# Side-chain substitutions in a nanobody against ZapA

The target, cell division protein ZapA from Bacteroidota: MEETININVSLGGIAIPLKVNVSDEANIRKIVKALDEQLIIYSRKYTGQNLQTLLSMLLIEQAITLSKLQQEHLFVEEELGGRLEQILSLFDTQV

The starting nanobody: QVQLQESGGGLVQPGGSLRLSCAASGTSISLGTMGWYRQAPGKERELVASILLLGGTDYAESVEGRFTISRDNVKNTLYLQMNSLKPEDTAMYYCRDYFTASWGQGTQVTVSS

Predicted complex (target, then binder):
């Protein structure tokens, strides 16, 4: 059975309650801390912007980064799939 | 997992220059925001320079005009060019990848006469 715990994390000064698996707690805290650090960097670069705008910019960056990773993953799967098909066809045609 | 390896630290006289490197494996340097931090003995780790996905570069006031952050997507490497070094720049310097929440091991920079 996966044990769960209730934790609070902070992003932009906002406390967010989460129920997480005990095994994930450390990684989740690490991820949220890195997000909060990014938010601080954006707030220094874009002084005078409200929190909603800064969080939106952070969300956009995360989405762009995820999209780039997904495209790289799909390319690797297509290359590997194509190479496997080529290898399998060689076995079918070998005498 | 993601591996970040800093290098290029050393002993330098005041007014000298160093270029730090952070080689990344398991992730691409070009994917998102990255930064350089430093930690002097007995002090908290502080952000020195960052390269943002949405906004170019940003620097701490204490290093503005002296340090330059950059990256090379072909070599998958983040750089920090440090010019006009001062004794107060003495610290362990760390590479940070915010997307993976990863830190490097650090490279020591010592500026003394």
């Amino acid at each position: 059975m996966e044990e769960t715990i209730n934790i609070n994390v902070s992003l932009g000064g906002i406390a967010i309650p989460l129920k997480v698996n005990v095994s994930d707690e450390a990684n989740i805290r690490k991820i949220v801390k890195a997000l909060d650090e990014q938010l601080i960097i954006y707030s220094r670069k874009y002084t005078g912007q409200n929190l909603q705008t800064l969080l939106s910019m952070l969300l956009i960056e995360q989405a762009i980064t995820l999209s780039k990773l997904q495209q790289e993953h799909l390319f690797v799967e297509e290359e590997l799939g194509g190479r496997l098909e080529q290898i399998l066809s060689l076995f079918d045609t070998q005498v | 997992q993601v591996q970040l390896q800093e290098s290029g630290g050393g002993l330098v006289q005041p007014g000298g220059s160093l270029r730090l490197s952070c080689a990344a494996s398991g992730t691409s340097i070009s994917l998102g925001t990255m930064g350089w931090y430093r930690q002097a003995p007995g002090k908290e780790r502080e952000l020195v320079a960052s390269i943002l996905l949405l906004g170019g570069t940003d620097y701490a006031e204490s290093v503005e005009g002296r340090f330059t952050i950059s990256r090379d997507n072909v070599k998958n490497t983040l750089y920090l060019q440090m010019n006009s070094l001062k004794p107060e720049d003495t610290a362990m310097y760390y590479c940070r990848d915010y997307f993976t929440a990863s830190w490097g091991q650090g490279t020591q920079v010592t500026v003394s006469s």

The site is mostly helical, covering parts of ZapA K30 to Y46 and M57 to L69. The nanobody's CDR2 lies against target I41, Y42, R44 and K45, CDR1 meets E61 and T65, and CDR3 reaches K30, E37 and L69. Numbering is sequential along each chain, not Kabat or IMGT.

All structures and binding outcomes here come from computational prediction, not measurement. Every substitution is in the nanobody, and each mutant is compared with the template, the best design so far.

## S50->T and L54->I

This mutant underperforms the starting design in silico. In the template, S50 touches target I41, while L54 packs against target Y42, I60 and E61. Both replacements branch close to the backbone and might fit awkwardly, but the mutant has no reliable pose to check.

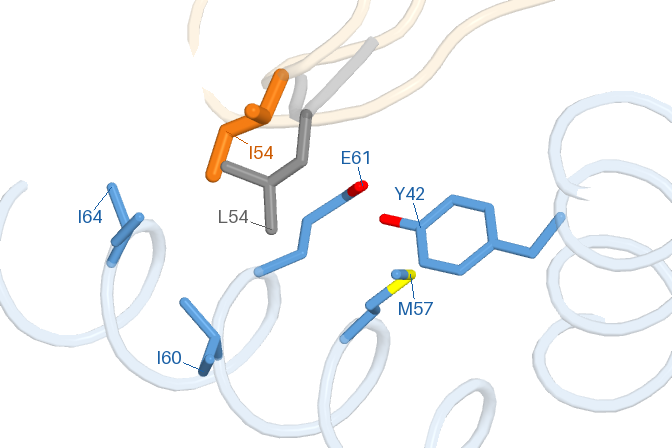
L54->I, with the old side chain in gray, the new one in orange, and target Y42, I60, E61 and I64 in blue. Throughout, dashed lines are the polar contacts of just the one model drawn; the discussion ignores those that don't recur across predictions.

## T33->Y and Y98->T

Predicted binding is far weaker. The pair replaces a small hydrogen-bonding partner of target E61 and removes the ring lying on target E37, Q38 and I41. Crowding at 33 and lost packing at 98 are both plausible, though the docking is too uncertain to tell.

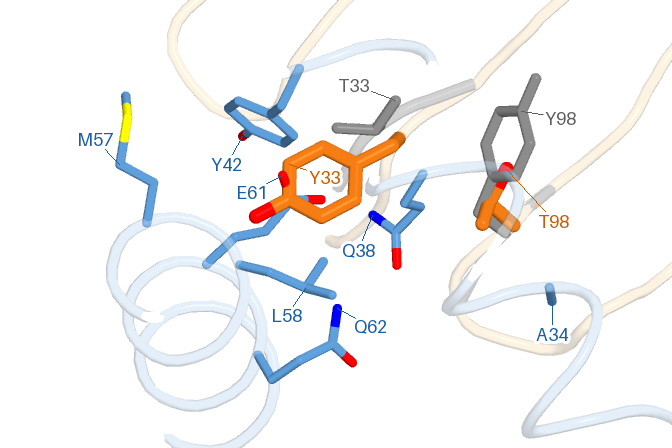
T33->Y and Y98->T overlaid on the template's pose, near target A34, Q38, Y42 and E61.

## L52->M and G55->W

This mutant outperforms the template in silico and replaces it. M52 keeps leucine's contacts with target I41, Y42 and K45. Where glycine offered only a backbone hydrogen bond to K45, W55 packs against target Y42, Y46 and M57 and bonds to Y46. Covering that aromatic, nonpolar patch probably helps, although the pair does not separate the two effects.

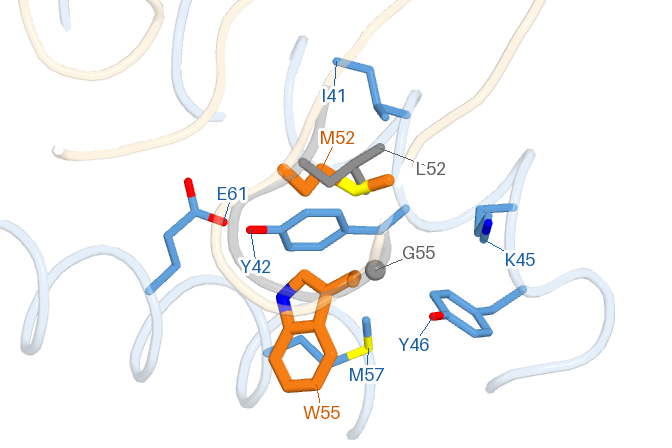
L52->M and G55->W beside target I41, Y42, K45, Y46 and M57.

## T33->S

Predicted binding is essentially unchanged, so the template keeps threonine. Serine still hydrogen-bonds to target Q38 and E61 but loses the packing on Q38, suggesting that the methyl group is dispensable.

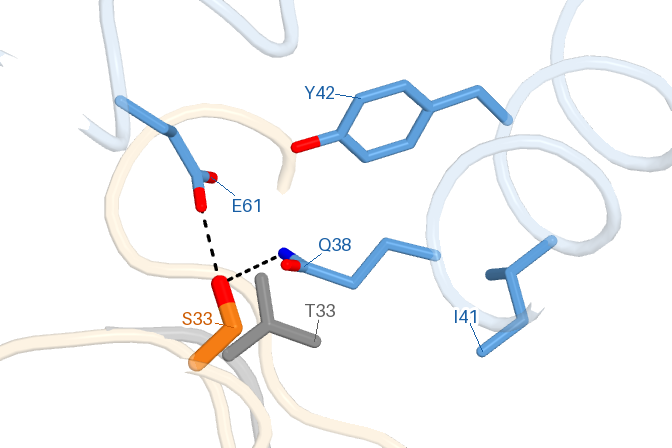
T33->S with target Q38 and E61.

## S50->E and Y98->D

The mutant is a much poorer predicted binder, with no trustworthy pose. Both template residues touch target I41, and Y98 also lies against E37. Carboxylates beside a hydrocarbon side chain and another acid would probably be costly.

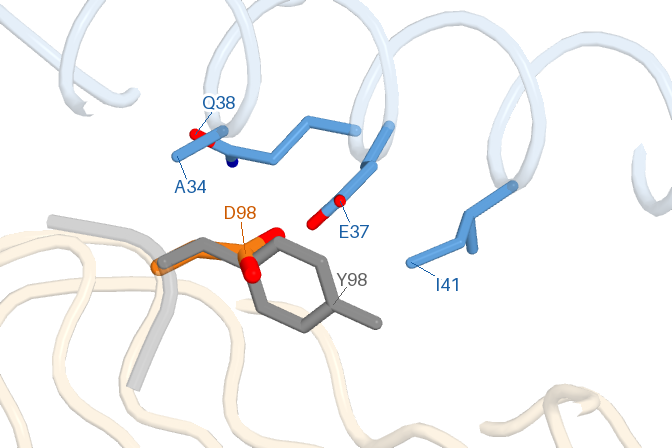
Y98->D superimposed on the template's pose, near target E37, Q38 and I41.

## T33->S and D58->Y

This pair is predicted to bind more tightly and becomes the template. S33 keeps a hydrogen bond to target E61. Y58 gives up aspartate's salt bridge with target R44 but packs against I41, R44 and K45. Since T33->S alone is neutral, tyrosine is the likely source of the gain: arginine and lysine have long aliphatic stems that a ring can rest on.

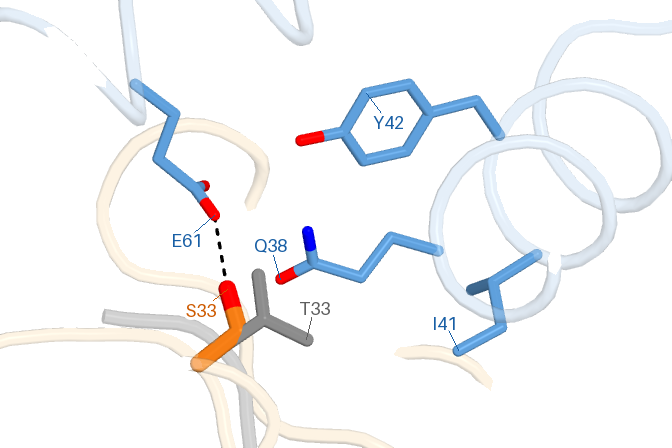
T33->S in this double mutant, with target Q38, I41, Y42 and E61.

## S50->M and W55->L

The mutant underperforms by a wide margin in silico. M50 reaches target Q38 as well as I41, but nanobody M52 loses contact with I41. L55 still covers target Y42, Y46 and M57, without the hydrogen bonds to the tyrosines. Either crowding at 50 or the missing indole could be responsible.

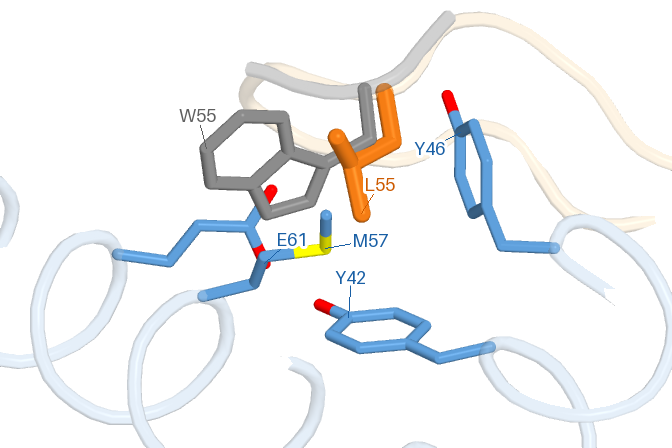
W55->L against target Y42, Y46 and M57.

## T100->W

This is a better predicted binder and the new template. Threonine only grazes target K30, whereas tryptophan packs on target L69. Nanobody L31 also gains packing on T65, and R96 on A34. Extra nonpolar burial at the edge of the site is a reasonable explanation.

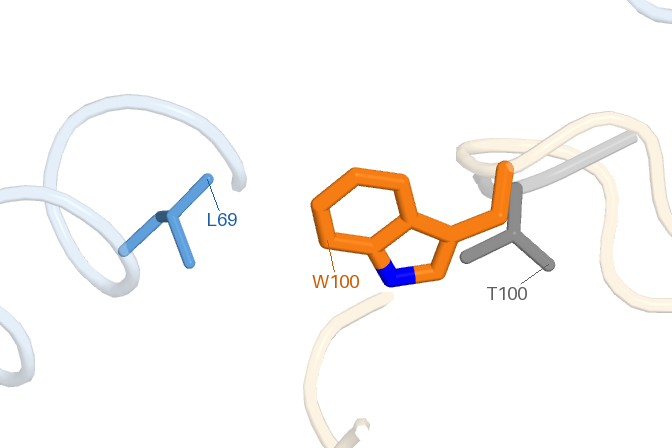
T100->W next to target L69.

## W55->D

Aspartate is predicted to bind more weakly. It forms a salt bridge with target K45 and still contacts Y46, but leaves Y42 and M57. The charge pair apparently cannot make up for the surface the indole covers.

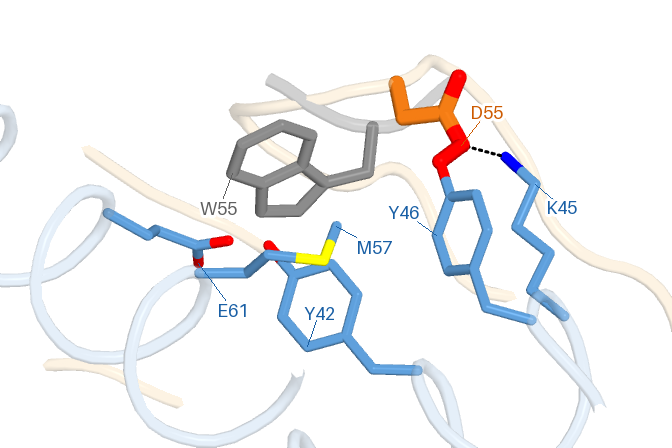
W55->D with target Y42, K45, Y46 and M57.

## S50->R and G56->K

Predicted binding weakens sharply, and no dependable pose emerges. In the template, S50 sits against target I41 and G56 just brushes target K45. Arginine may be too bulky, and lysine may be repelled by K45.

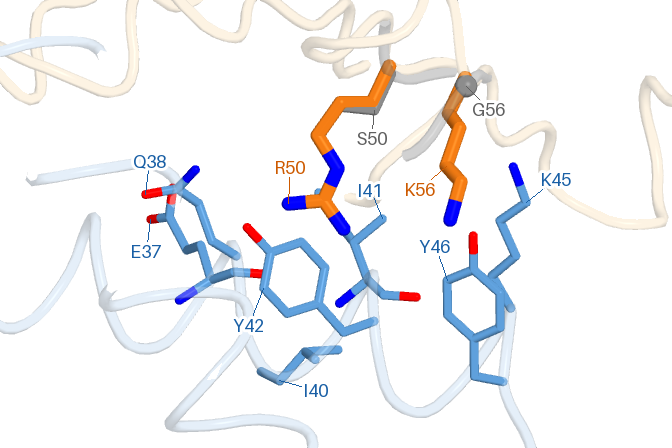
S50->R and G56->K placed on the template's pose, near target I41, Y42 and K45.

## S33->T and Y58->K

This mutant is also a far poorer predicted binder, and its placement is uncertain. Threonine is tolerated at 33 in earlier templates, so suspicion falls on K58, which swaps the ring for a positive charge near target R44 and K45.

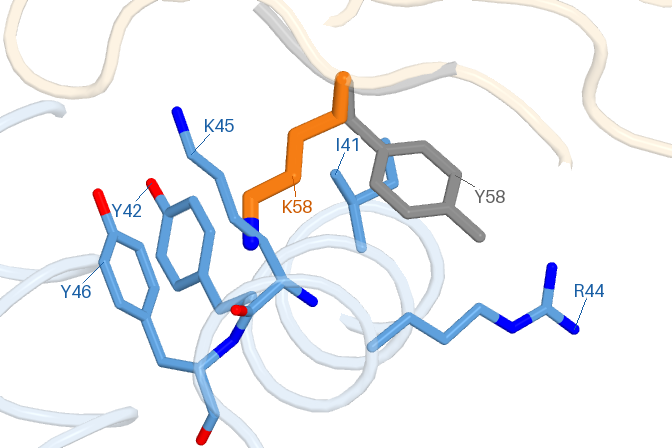
Y58->K overlaid on the template's pose, beside target I41, R44 and K45.

## Y58->D

Restoring aspartate underperforms in silico. The salt bridge with target R44 returns, but the packing across I41, R44 and K45 disappears. This single substitution supports the idea that covering these residues is worth more than pairing with the charge.

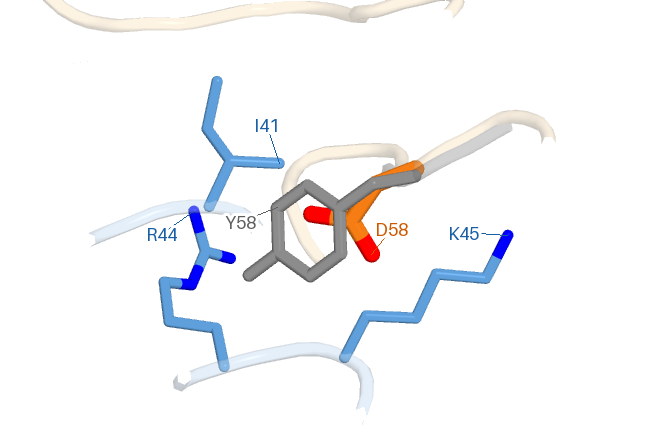
Y58->D with target I41, R44 and K45.

## L54->F and A101->V

The pair is predicted to bind much more weakly. F54 adds target E61 to leucine's contact with I64, and V101 extends from target K30 to I31 and A34. Meanwhile CDR1 loses its hydrogen bond to target K68 and its packing on T65 and L69. The added bulk may shift the nanobody off those contacts.

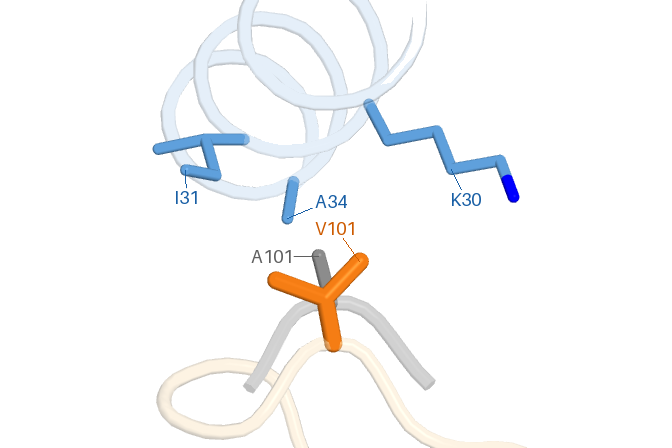
A101->V against target K30, I31 and A34.

## L54->Y

Tyrosine makes a poorer predicted binder. Like phenylalanine, it touches target E61 and I64, while nanobody L53 loses I64 and S30 loses its backbone bond to K68. A ring here seems to disturb other contacts more than it helps.

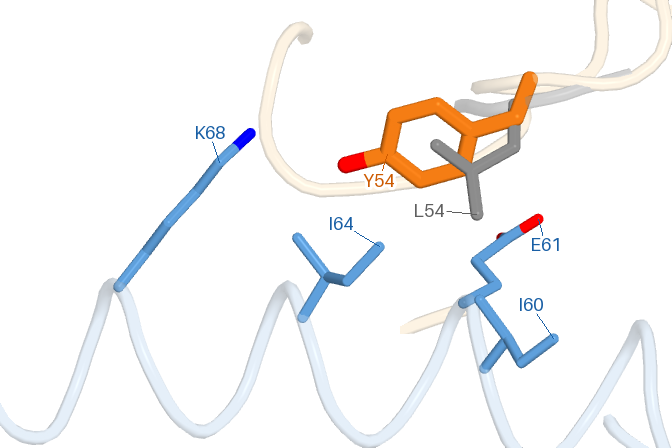
L54->Y among target I60, E61, I64 and K68.

## M52->N

This mutant underperforms in silico. Asparagine hydrogen-bonds to target Y42 but gives up methionine's packing on I41 and Y42, and CDR1 loses contacts with target T65 and K68. The spot appears to suit a nonpolar side chain.

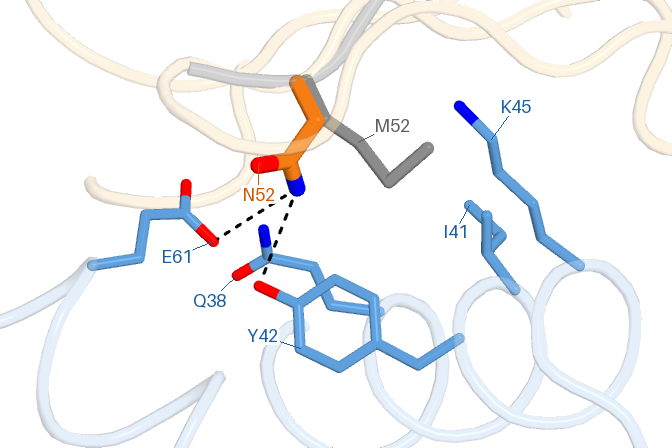
M52->N beside target I41 and Y42.

## W55->I and T57->W

Predicted binding is weaker. I55 packs on target Y42, K45 and Y46 but loses M57 and the hydrogen bonds to the tyrosines. W57 only keeps threonine's backbone bond to K45, so its ring seems to offer nothing in compensation.

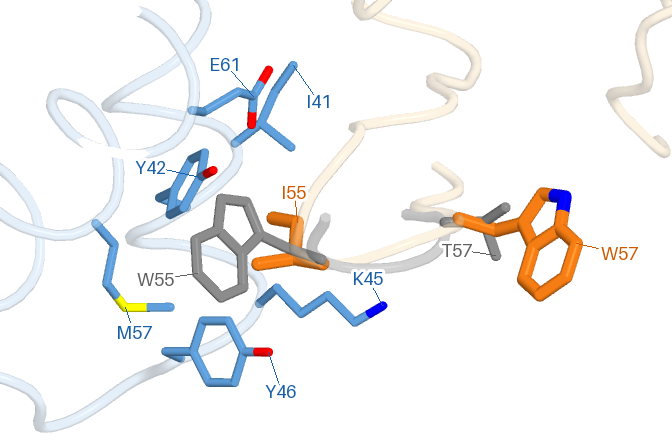
W55->I and T57->W near target Y42, K45, Y46 and M57.

## W55->I and R96->D

The mutant is predicted to bind far more weakly. I55 makes the same contacts as in the previous mutant, while D96 turns the salt bridge with target E37 into a close approach of like charges. That repulsion probably explains the steeper drop, though R96->D is not tested alone.

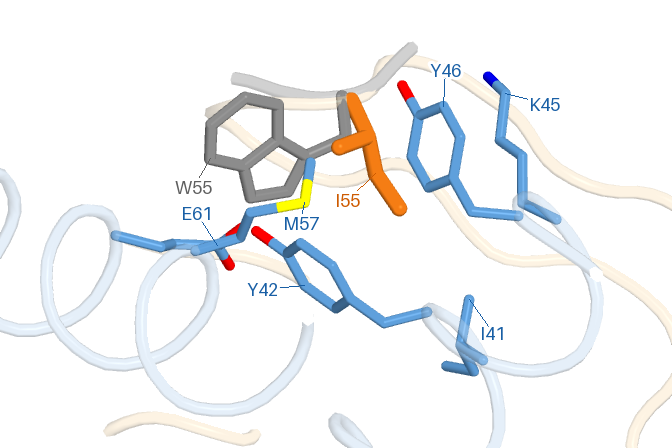
W55->I in this pair, with target Y42, K45, Y46 and M57.

## The final design

The best design overall carries T33->S, L52->M, G55->W, D58->Y and T100->W. It is a far better predicted binder than the starting nanobody, with a confidently modelled interface.

Its sequence: QVQLQESGGGLVQPGGSLRLSCAASGTSISLGSMGWYRQAPGKERELVASIMLLWGTYYAESVEGRFTISRDNVKNTLYLQMNSLKPEDTAMYYCRDYFWASWGQGTQVTVSS

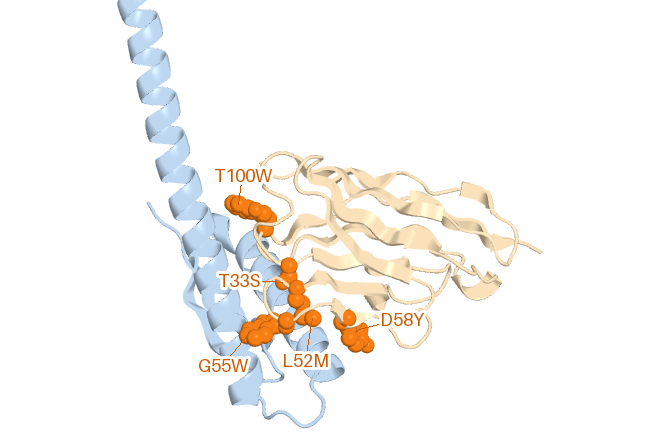
The final complex, with ZapA in pale blue, the nanobody in pale orange and the substituted side chains as orange spheres.

## What ZapA wants from a binder

The predictions favor aromatic coverage at three nanobody positions: tryptophan at 55 over target Y42, Y46 and M57, tyrosine at 58 across I41, R44 and K45, and tryptophan at 100 on L69. Between them, they favor a nonpolar residue at 52 against target I41 and Y42, and leucine at 54 against I64. Serine or threonine at 33 supplies the hydrogen bond to target E61.

On weaker evidence from double mutants, they also favor keeping nanobody R96 opposite target E37, Y98 on E37, Q38 and I41, and a small serine at 50.

The predictions disfavor trading the rings at 55 or 58 for salt bridges, putting a ring at 54, or placing asparagine at 52. Like charges near target E37, R44 or K45 also look best avoided.